# Mutating a minibinder against an Aha1-like domain

The target is the Activator of Hsp90 ATPase homologue 1/2-like C-terminal domain-containing protein from Actinomycetes.

Target sequence: MDTDLSRQVHSIYIDAPAEQIWQALTSSEYTHQYGYGGDIEIELRPGGAMRRLTTAQMKAMGMGDVAVTGTVAEADPPRLLILNWSASWHEEPLSRLTYQIAEGPSGLTQLTLTHELPESPKTAKDVAGNGDAERGGGGWPWELASLMTLLETGRPMTTAGGQ

Starting binder sequence: SKEEGARRRSARKQRIRLKNLKKLLKGIIKDKKENGPEEEYRNFKRDANKAIKEIDEKLALGPDAEPDFSFLFGLMILFNDPLDEYLAKQ

Backbone model:
Amino acid sequence: MDTDLSRQVHSIYIDAPAEQIWQALTSSEYTHQYGYGGDIEIELRPGGAMRRLTTAQMKAMGMGDVAVTGTVAEADPPRLLILNWSASWHEEPLSRLTYQIAEGPSGLTQLTLTHELPESPKTAKDVAGNGDAERGGGGWPWELASLMTLLETGRPMTTAGGQ
Amino acid sequence: SKEEGARRRSARKQRIRLKNLKKLLKGIIKDKKENGPEEEYRNFKRDANKAIKEIDEKLALGPDAEPDFSFLFGLMILFNDPLDEYLAKQ
Repeated sequence: MDTDLSRQVHSIYIDAPAEQIWQALTSSEYTHQYGYGGDIEIELRPGGAMRRLTTAQMKAMGMGDVAVTGTVAEADPPRLLILNWSASWHEEPLSRLTYQIAEGPSGLTQLTLTHELPESPKTAKDVAGNGDAERGGGGWPWELASLMTLLETGRPMTTAGGQ
Repeated sequence: SKEEGARRRSARKQRIRLKNLKKLLKGIIKDKKENGPEEEYRNFKRDANKAIKEIDEKLALGPDAEPDFSFLFGLMILFNDPLDEYLAKQ
């Protein structure tokens, strides 16, 4: 594994239309049901505000109401979403998070997540996860696996943080 | 320095989160002892006590220890369903 976490790229294929993946990234209807859960508030235009809200579990941990804050740098539905992105649990500069959605034949769609965090090394470590199933794994690999499970099976991997 | 101040604030917040998670895990152990099937209680208690020991080891590193947030999120993933069930009762 490359120990330089300042730029992370994850690419997966999902058996779902690009529009459904777009909605799963941008709509609270879906964001409750995969990964770490929680509502999303997002204005899908350049300069629009973006917030990922905390779940009941996160609130019980003392994390307050907002897990992620940021702005939209670019939104070209359903193919491209670029966010300026900050984790509320660190005091680090904004990072750049890019989702690219490329639909192929028969609805098989490639989702590529690129996260550039050269000035945010603590956040970079967190979003990379720990790579260990017995310790939960976490990070983008967990998030993306959870998303794929939801879209391909119609069922969440977990109870989605009790929201 | 500015970086050291941010690190110390982050470490303090992380200690609070770890203590909160430990308290929740202990609450769930008690709830399952009183209300759940014996096998479910035994299995949860075993797993939760392992996590609590690791939490205590992190806390024992001291108040200025470098925060490990992925450890916290990892435990939330592992205990997701029992945490959700318990919080719904509160």

All structures and outcomes here are computed predictions, and none has been confirmed by experiment.

## Trial 1: L75I

L75I left predicted affinity essentially level with the parent, the best design so far and at this point the starting binder. Position 75 lies in the binder's third helix, where neither leucine nor its isomer made steady contact with the target. The mutation was not kept.

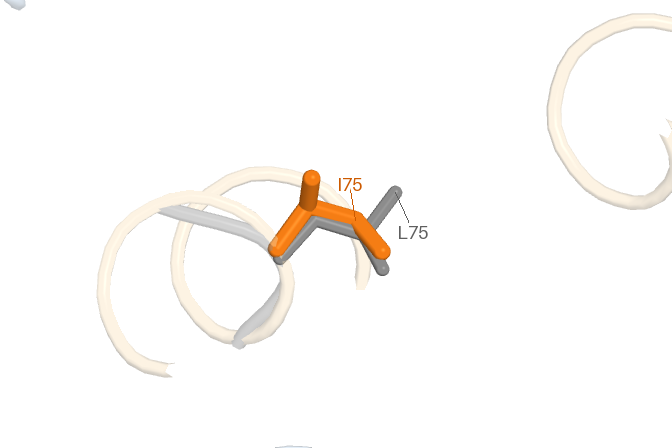
L75I, with no target residue near enough to draw; close-ups show the old side chain in gray, the new one in orange and target residues in blue. Only one of the repeated predictions is pictured each time, with dashes for its possible hydrogen bonds; the discussion ignores those that don't recur across predictions.

## Trial 2: N80Q and L83Y

Together, N80Q and L83Y brought a large predicted loss. In the third helix, N80 had hydrogen-bonded to target Q57 and T159, whereas the longer glutamine only rested against target A160. Tyrosine kept the contact of L83 with Q57, but binder D84 lost its hydrogen bonds to Q57 and T159. Disruption of this polar network is a plausible cause, though neither mutation can be singled out.

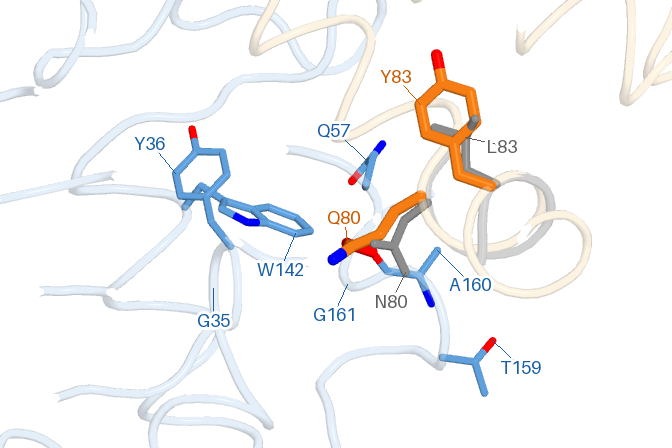
N80Q and L83Y near target Q57, T159, A160 and G161.

## Trial 3: L21F and I77N

With L21F and I77N, predicted affinity held steady. Phenylalanine, in the first helix, lay against target M61 as leucine had. In the third helix, I77 had nestled among target Y36, G136 and W142. Asparagine kept these neighbors and added hydrogen bonds to both aromatic side chains and the G136 backbone, which may have offset the cost of burying an amide. The parent was retained.

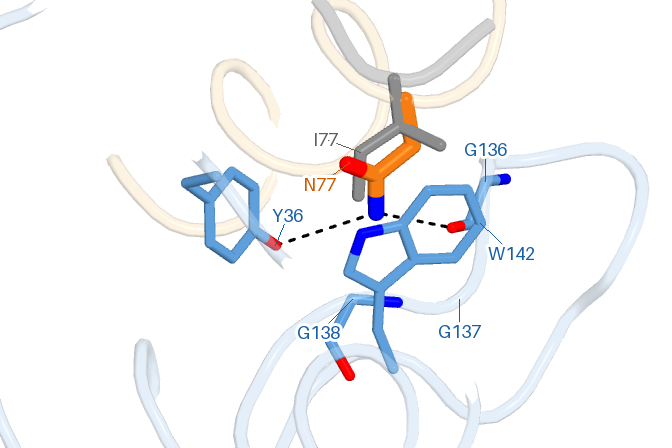
I77N beside target Y36, G136 and W142.

## Trial 4: N20H and L78I

The design carrying N20H and L78I was expected to be a weaker binder. In the first helix, histidine preserved the hydrogen bond from N20 to the backbone of target M61 and added one to target A60. In the third, L78 had spanned target E134, R135 and G136, while isoleucine reached only R135. Either the bulkier ring or the reduced packing could have been responsible.

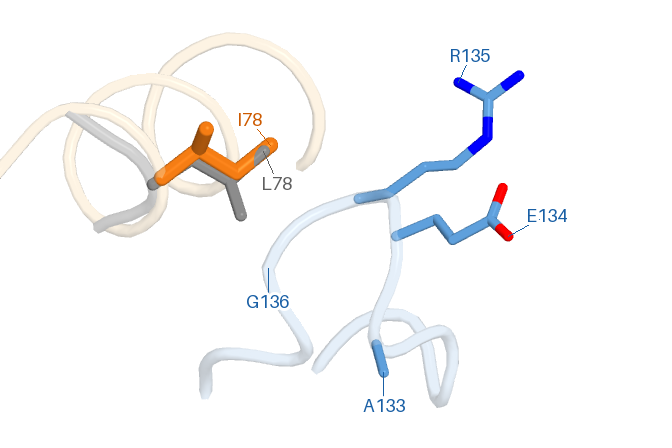
L78I alongside target E134, R135 and G136.

## Trial 5: L21V

L21V made no appreciable difference to predicted affinity and was not adopted. The smaller valine still touched target M61. Since phenylalanine had done so too, this contact appeared to accept hydrophobic side chains of quite different sizes.

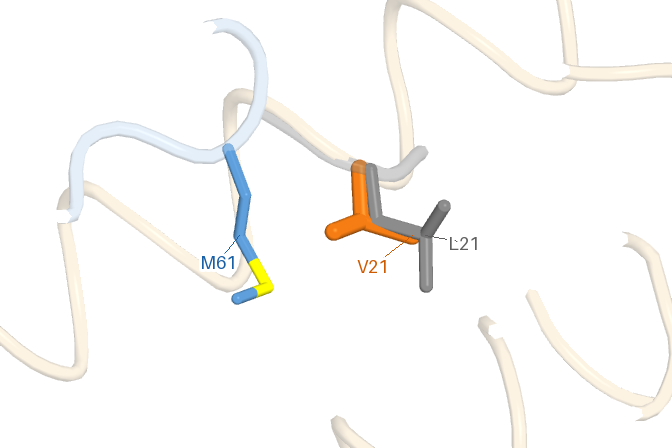
L21V next to target M61.

## Trial 6: N20F

Predicted affinity fell with N20F. The ring lay against target M61 and G62, but it could not replace asparagine's hydrogen bond to the M61 backbone. That loss may have contributed. However, histidine had kept the bond in a design that also fared worse, so a poor fit for rings at this position is the explanation that covers both.

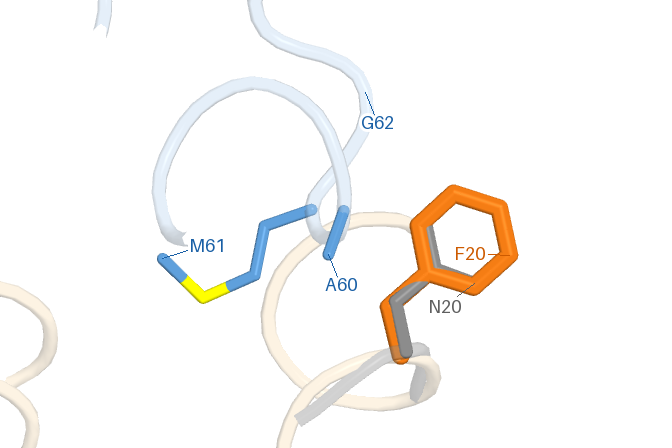
N20F beside target A60, M61 and G62.

## Trial 7: D47R and D84N

D47R and D84N produced a predicted gain, and this design became the parent. Position 47, in the second helix, had no steady target contact before or after. In the third helix, D84 had hydrogen-bonded to target Q57, T159 and the G161 backbone. Asparagine kept the bond to Q57, stayed against G161 and bonded to the T159 backbone. Unlike a carboxylate, an amide can donate as well as accept hydrogen bonds, which may suit this uncharged polar patch.

Farther away, binder S10 and K13 gained hydrogen bonds to the backbone of target W89 and S88, respectively. Both mutations also made the binder less negative, and their contributions were not separated.

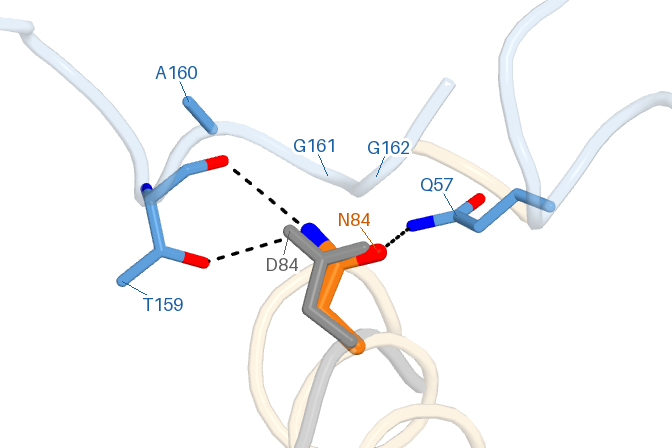
D84N among target Q57, T159, A160 and G161.

## Trial 8: L83Q

L83Q caused a large predicted loss. Leucine had lain against target Q57, whereas glutamine found no steady partner and the whole binder shifted. Binder A6 and R9 lost their packing with target E91, and binder D68 came close to the like-charged target D126. The leucine probably helped to seat the third helix, a role that a flexible polar side chain filled poorly.

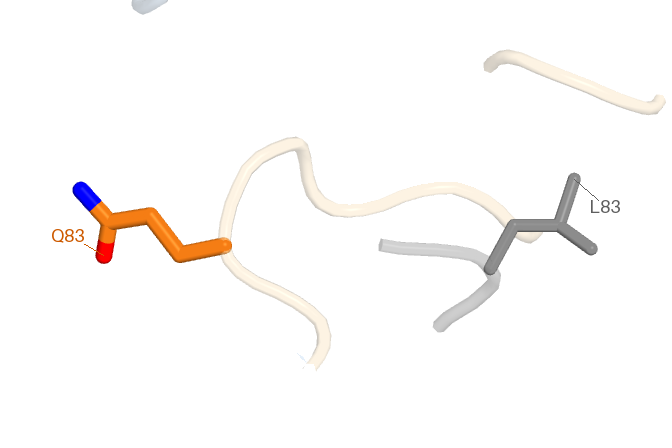
L83Q, with the old binder laid onto the new pose and no target residue close enough to draw.

## Trial 9: N20Y and F73W

Predicted affinity fell sharply when N20Y was combined with F73W. Like phenylalanine before it, Y20 touched target M61 and G62 but gave up the backbone hydrogen bond. In the third helix, F73 had contacted target W89, and tryptophan also reached Y36, M58 and M63. Meanwhile binder A6, R9 and S10 lost contacts with the target loop bearing W89 and E91. The added bulk may have unsettled the fit, though the share due to each ring is unknown.

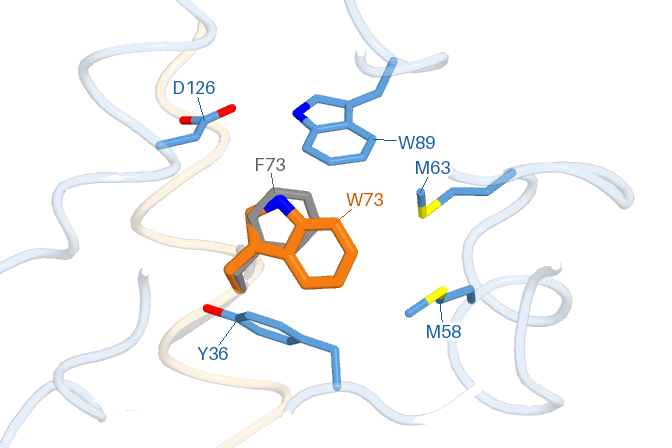
F73W among target Y36, M58, M63 and W89.

## Trial 10: R17Y

R17Y was expected to be a stronger binder and took over as the parent. In the first helix, arginine had lain against target M61 and M63. Tyrosine kept both and also covered G62. A flat aromatic ring probably suited these methionines and the exposed glycine backbone better than a flexible, charged side chain did. The gain came even though binder E66 lost its salt bridge with target K122.

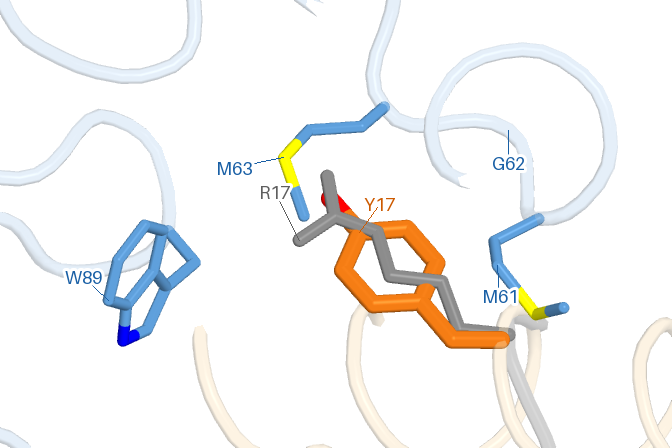
R17Y against target M61, G62 and M63.

## Trial 11: Y17R and N80S

The pair Y17R and N80S gave a large predicted loss. Restoring arginine undid the previous gain and gave up the contact with target G62. The short serine kept the main-chain hydrogen bond to target Q57 and bonded to the backbone of target A160, but it lost asparagine's other bonds to Q57 and T159. Serine may have deepened the loss, although it was not tried alone.

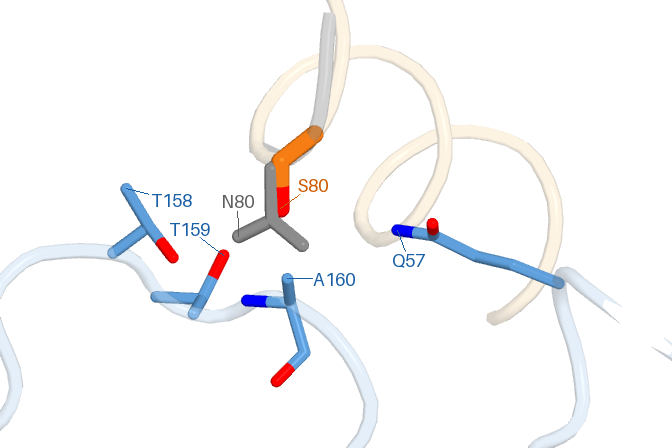
N80S near target Q57, T159 and A160.

## Trial 12: N80E

N80E brought neither a predicted gain nor a loss, and asparagine stayed. Glutamate retained the main-chain hydrogen bond to target Q57 and found a new partner in target T158, while binder D81 and N84 lost their bonds to the T159 backbone. The network could apparently rearrange, so the earlier losses with glutamine and serine did not establish a strict need for asparagine.

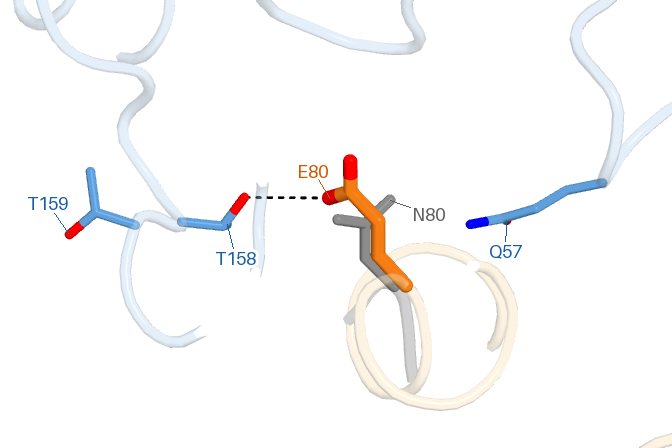
N80E beside target Q57, T158 and T159.

## Trial 13: S70G

Predicted affinity was about the same after S70G. Serine, in the third helix, had only grazed target K125, D126, G129 and N130, and glycine still brushed D126 and N130. The side chain evidently contributed little, and the parent stood.

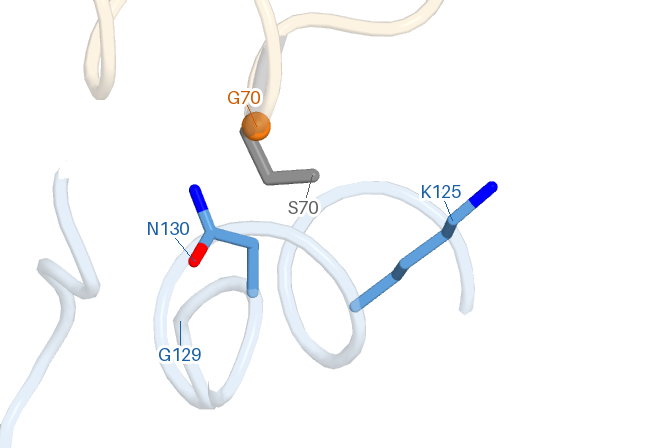
S70G near target K125, G129 and N130.

## Trial 14: S1G and L78E

S1G with L78E was expected to bind about as well as the parent and was not carried forward. The binder's first residue had no steady target contact in either form. L78 had rested on target R135 and G136, while glutamate stayed against R135 and formed a salt bridge with it. Charge pairing may have compensated for lost hydrophobic contact, an option that isoleucine had lacked.

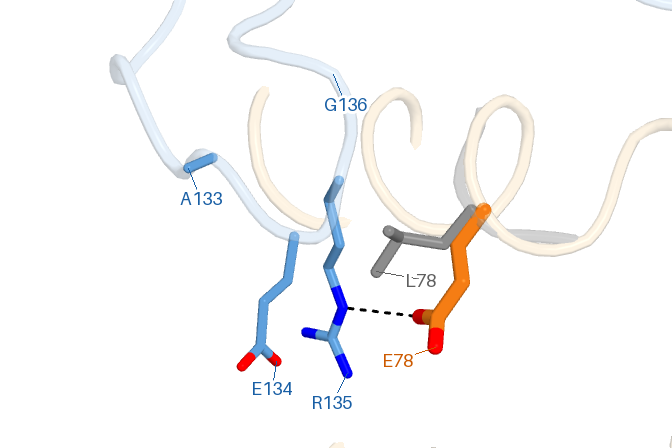
L78E alongside target E134, R135 and G136.

## Trial 15: Y17R and L87E

With Y17R and L87E, predicted affinity dropped steeply. Arginine touched only target M63, leaving M61 and G62. Late in the third helix, L87 had covered target A56, Q57 and A60, whereas glutamate retained only Q57. Binder R9 and S10 also lost contacts with the target's W89–E91 segment. A carboxylate is a poor match for alanine methyl groups and probably added to the cost of removing tyrosine, but its own effect was not isolated.

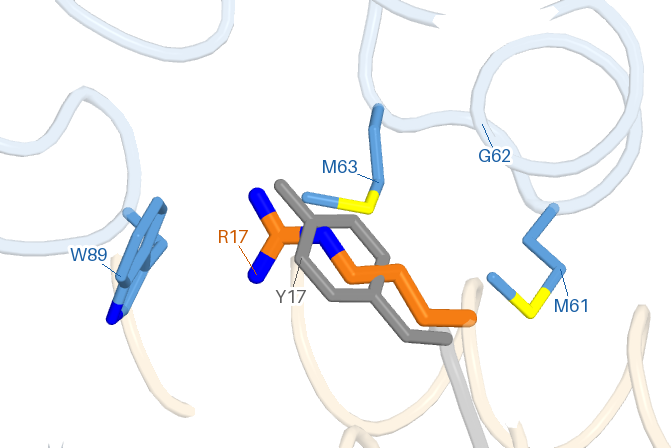
Y17R near target M61, G62, M63 and W89.

## Trial 16: A6S

A6S left predicted affinity essentially unchanged and was not kept. Early in the first helix, alanine's contact with target E91 gave way to a hydrogen bond from serine to that residue's backbone. Such a bond may gain little when it merely replaces one to water.

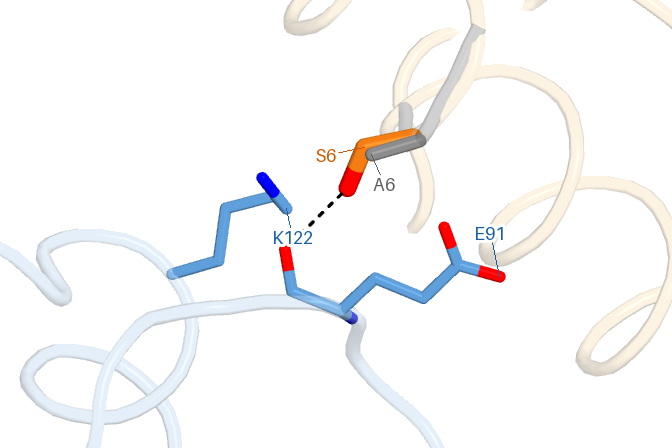
A6S near target E91 and K122.

## The final design

The best design overall was that of trial 10, carrying R17Y, D47R and D84N. It was expected to be a much stronger binder than the starting design, and its interface was modelled with confidence.

Final binder sequence: SKEEGARRRSARKQRIYLKNLKKLLKGIIKDKKENGPEEEYRNFKRRANKAIKEIDEKLALGPDAEPDFSFLFGLMILFNDPLNEYLAKQ

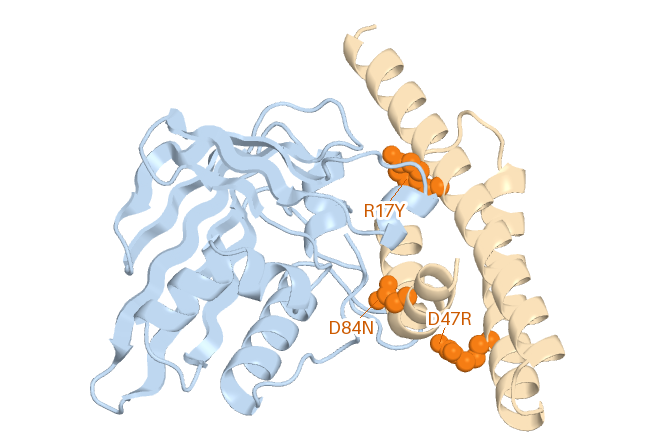
The final complex, with the target in pale blue, the binder in pale orange and the side chains that differ from the start as orange spheres.

## What the predictions favor

The modelled interface rests on the binder's first and third helices. Against target M61–M63, the predictions favor tyrosine at binder position 17, a compact hydrogen-bonding asparagine at 20 and a hydrophobic residue at 21, with M76 adding cover. Binder R9, S10 and K13 engage the target's S88–E91 loop, while F69 and F73 lie against its W89.

Around target Q57 and T159, they favor hydrogen-bonding side chains: asparagine or glutamate at binder position 80 and asparagine at 84, the latter tried only alongside D47R. Leucines at 83 and 87 flank this network with nonpolar contact. Positions 77 and 78 appear to accept either hydrophobic residues or polar ones that find a partner, such as target Y36 and W142 for N77 or target R135 for E78.

The predictions argue against rings at binder position 20 and against replacing L83, most clearly with glutamine. Glutamine or serine at 80, isoleucine at 78, tryptophan at 73 and glutamate at 87 also warrant caution, although each was seen only with another mutation. Added contacts alone did not reliably raise predicted affinity.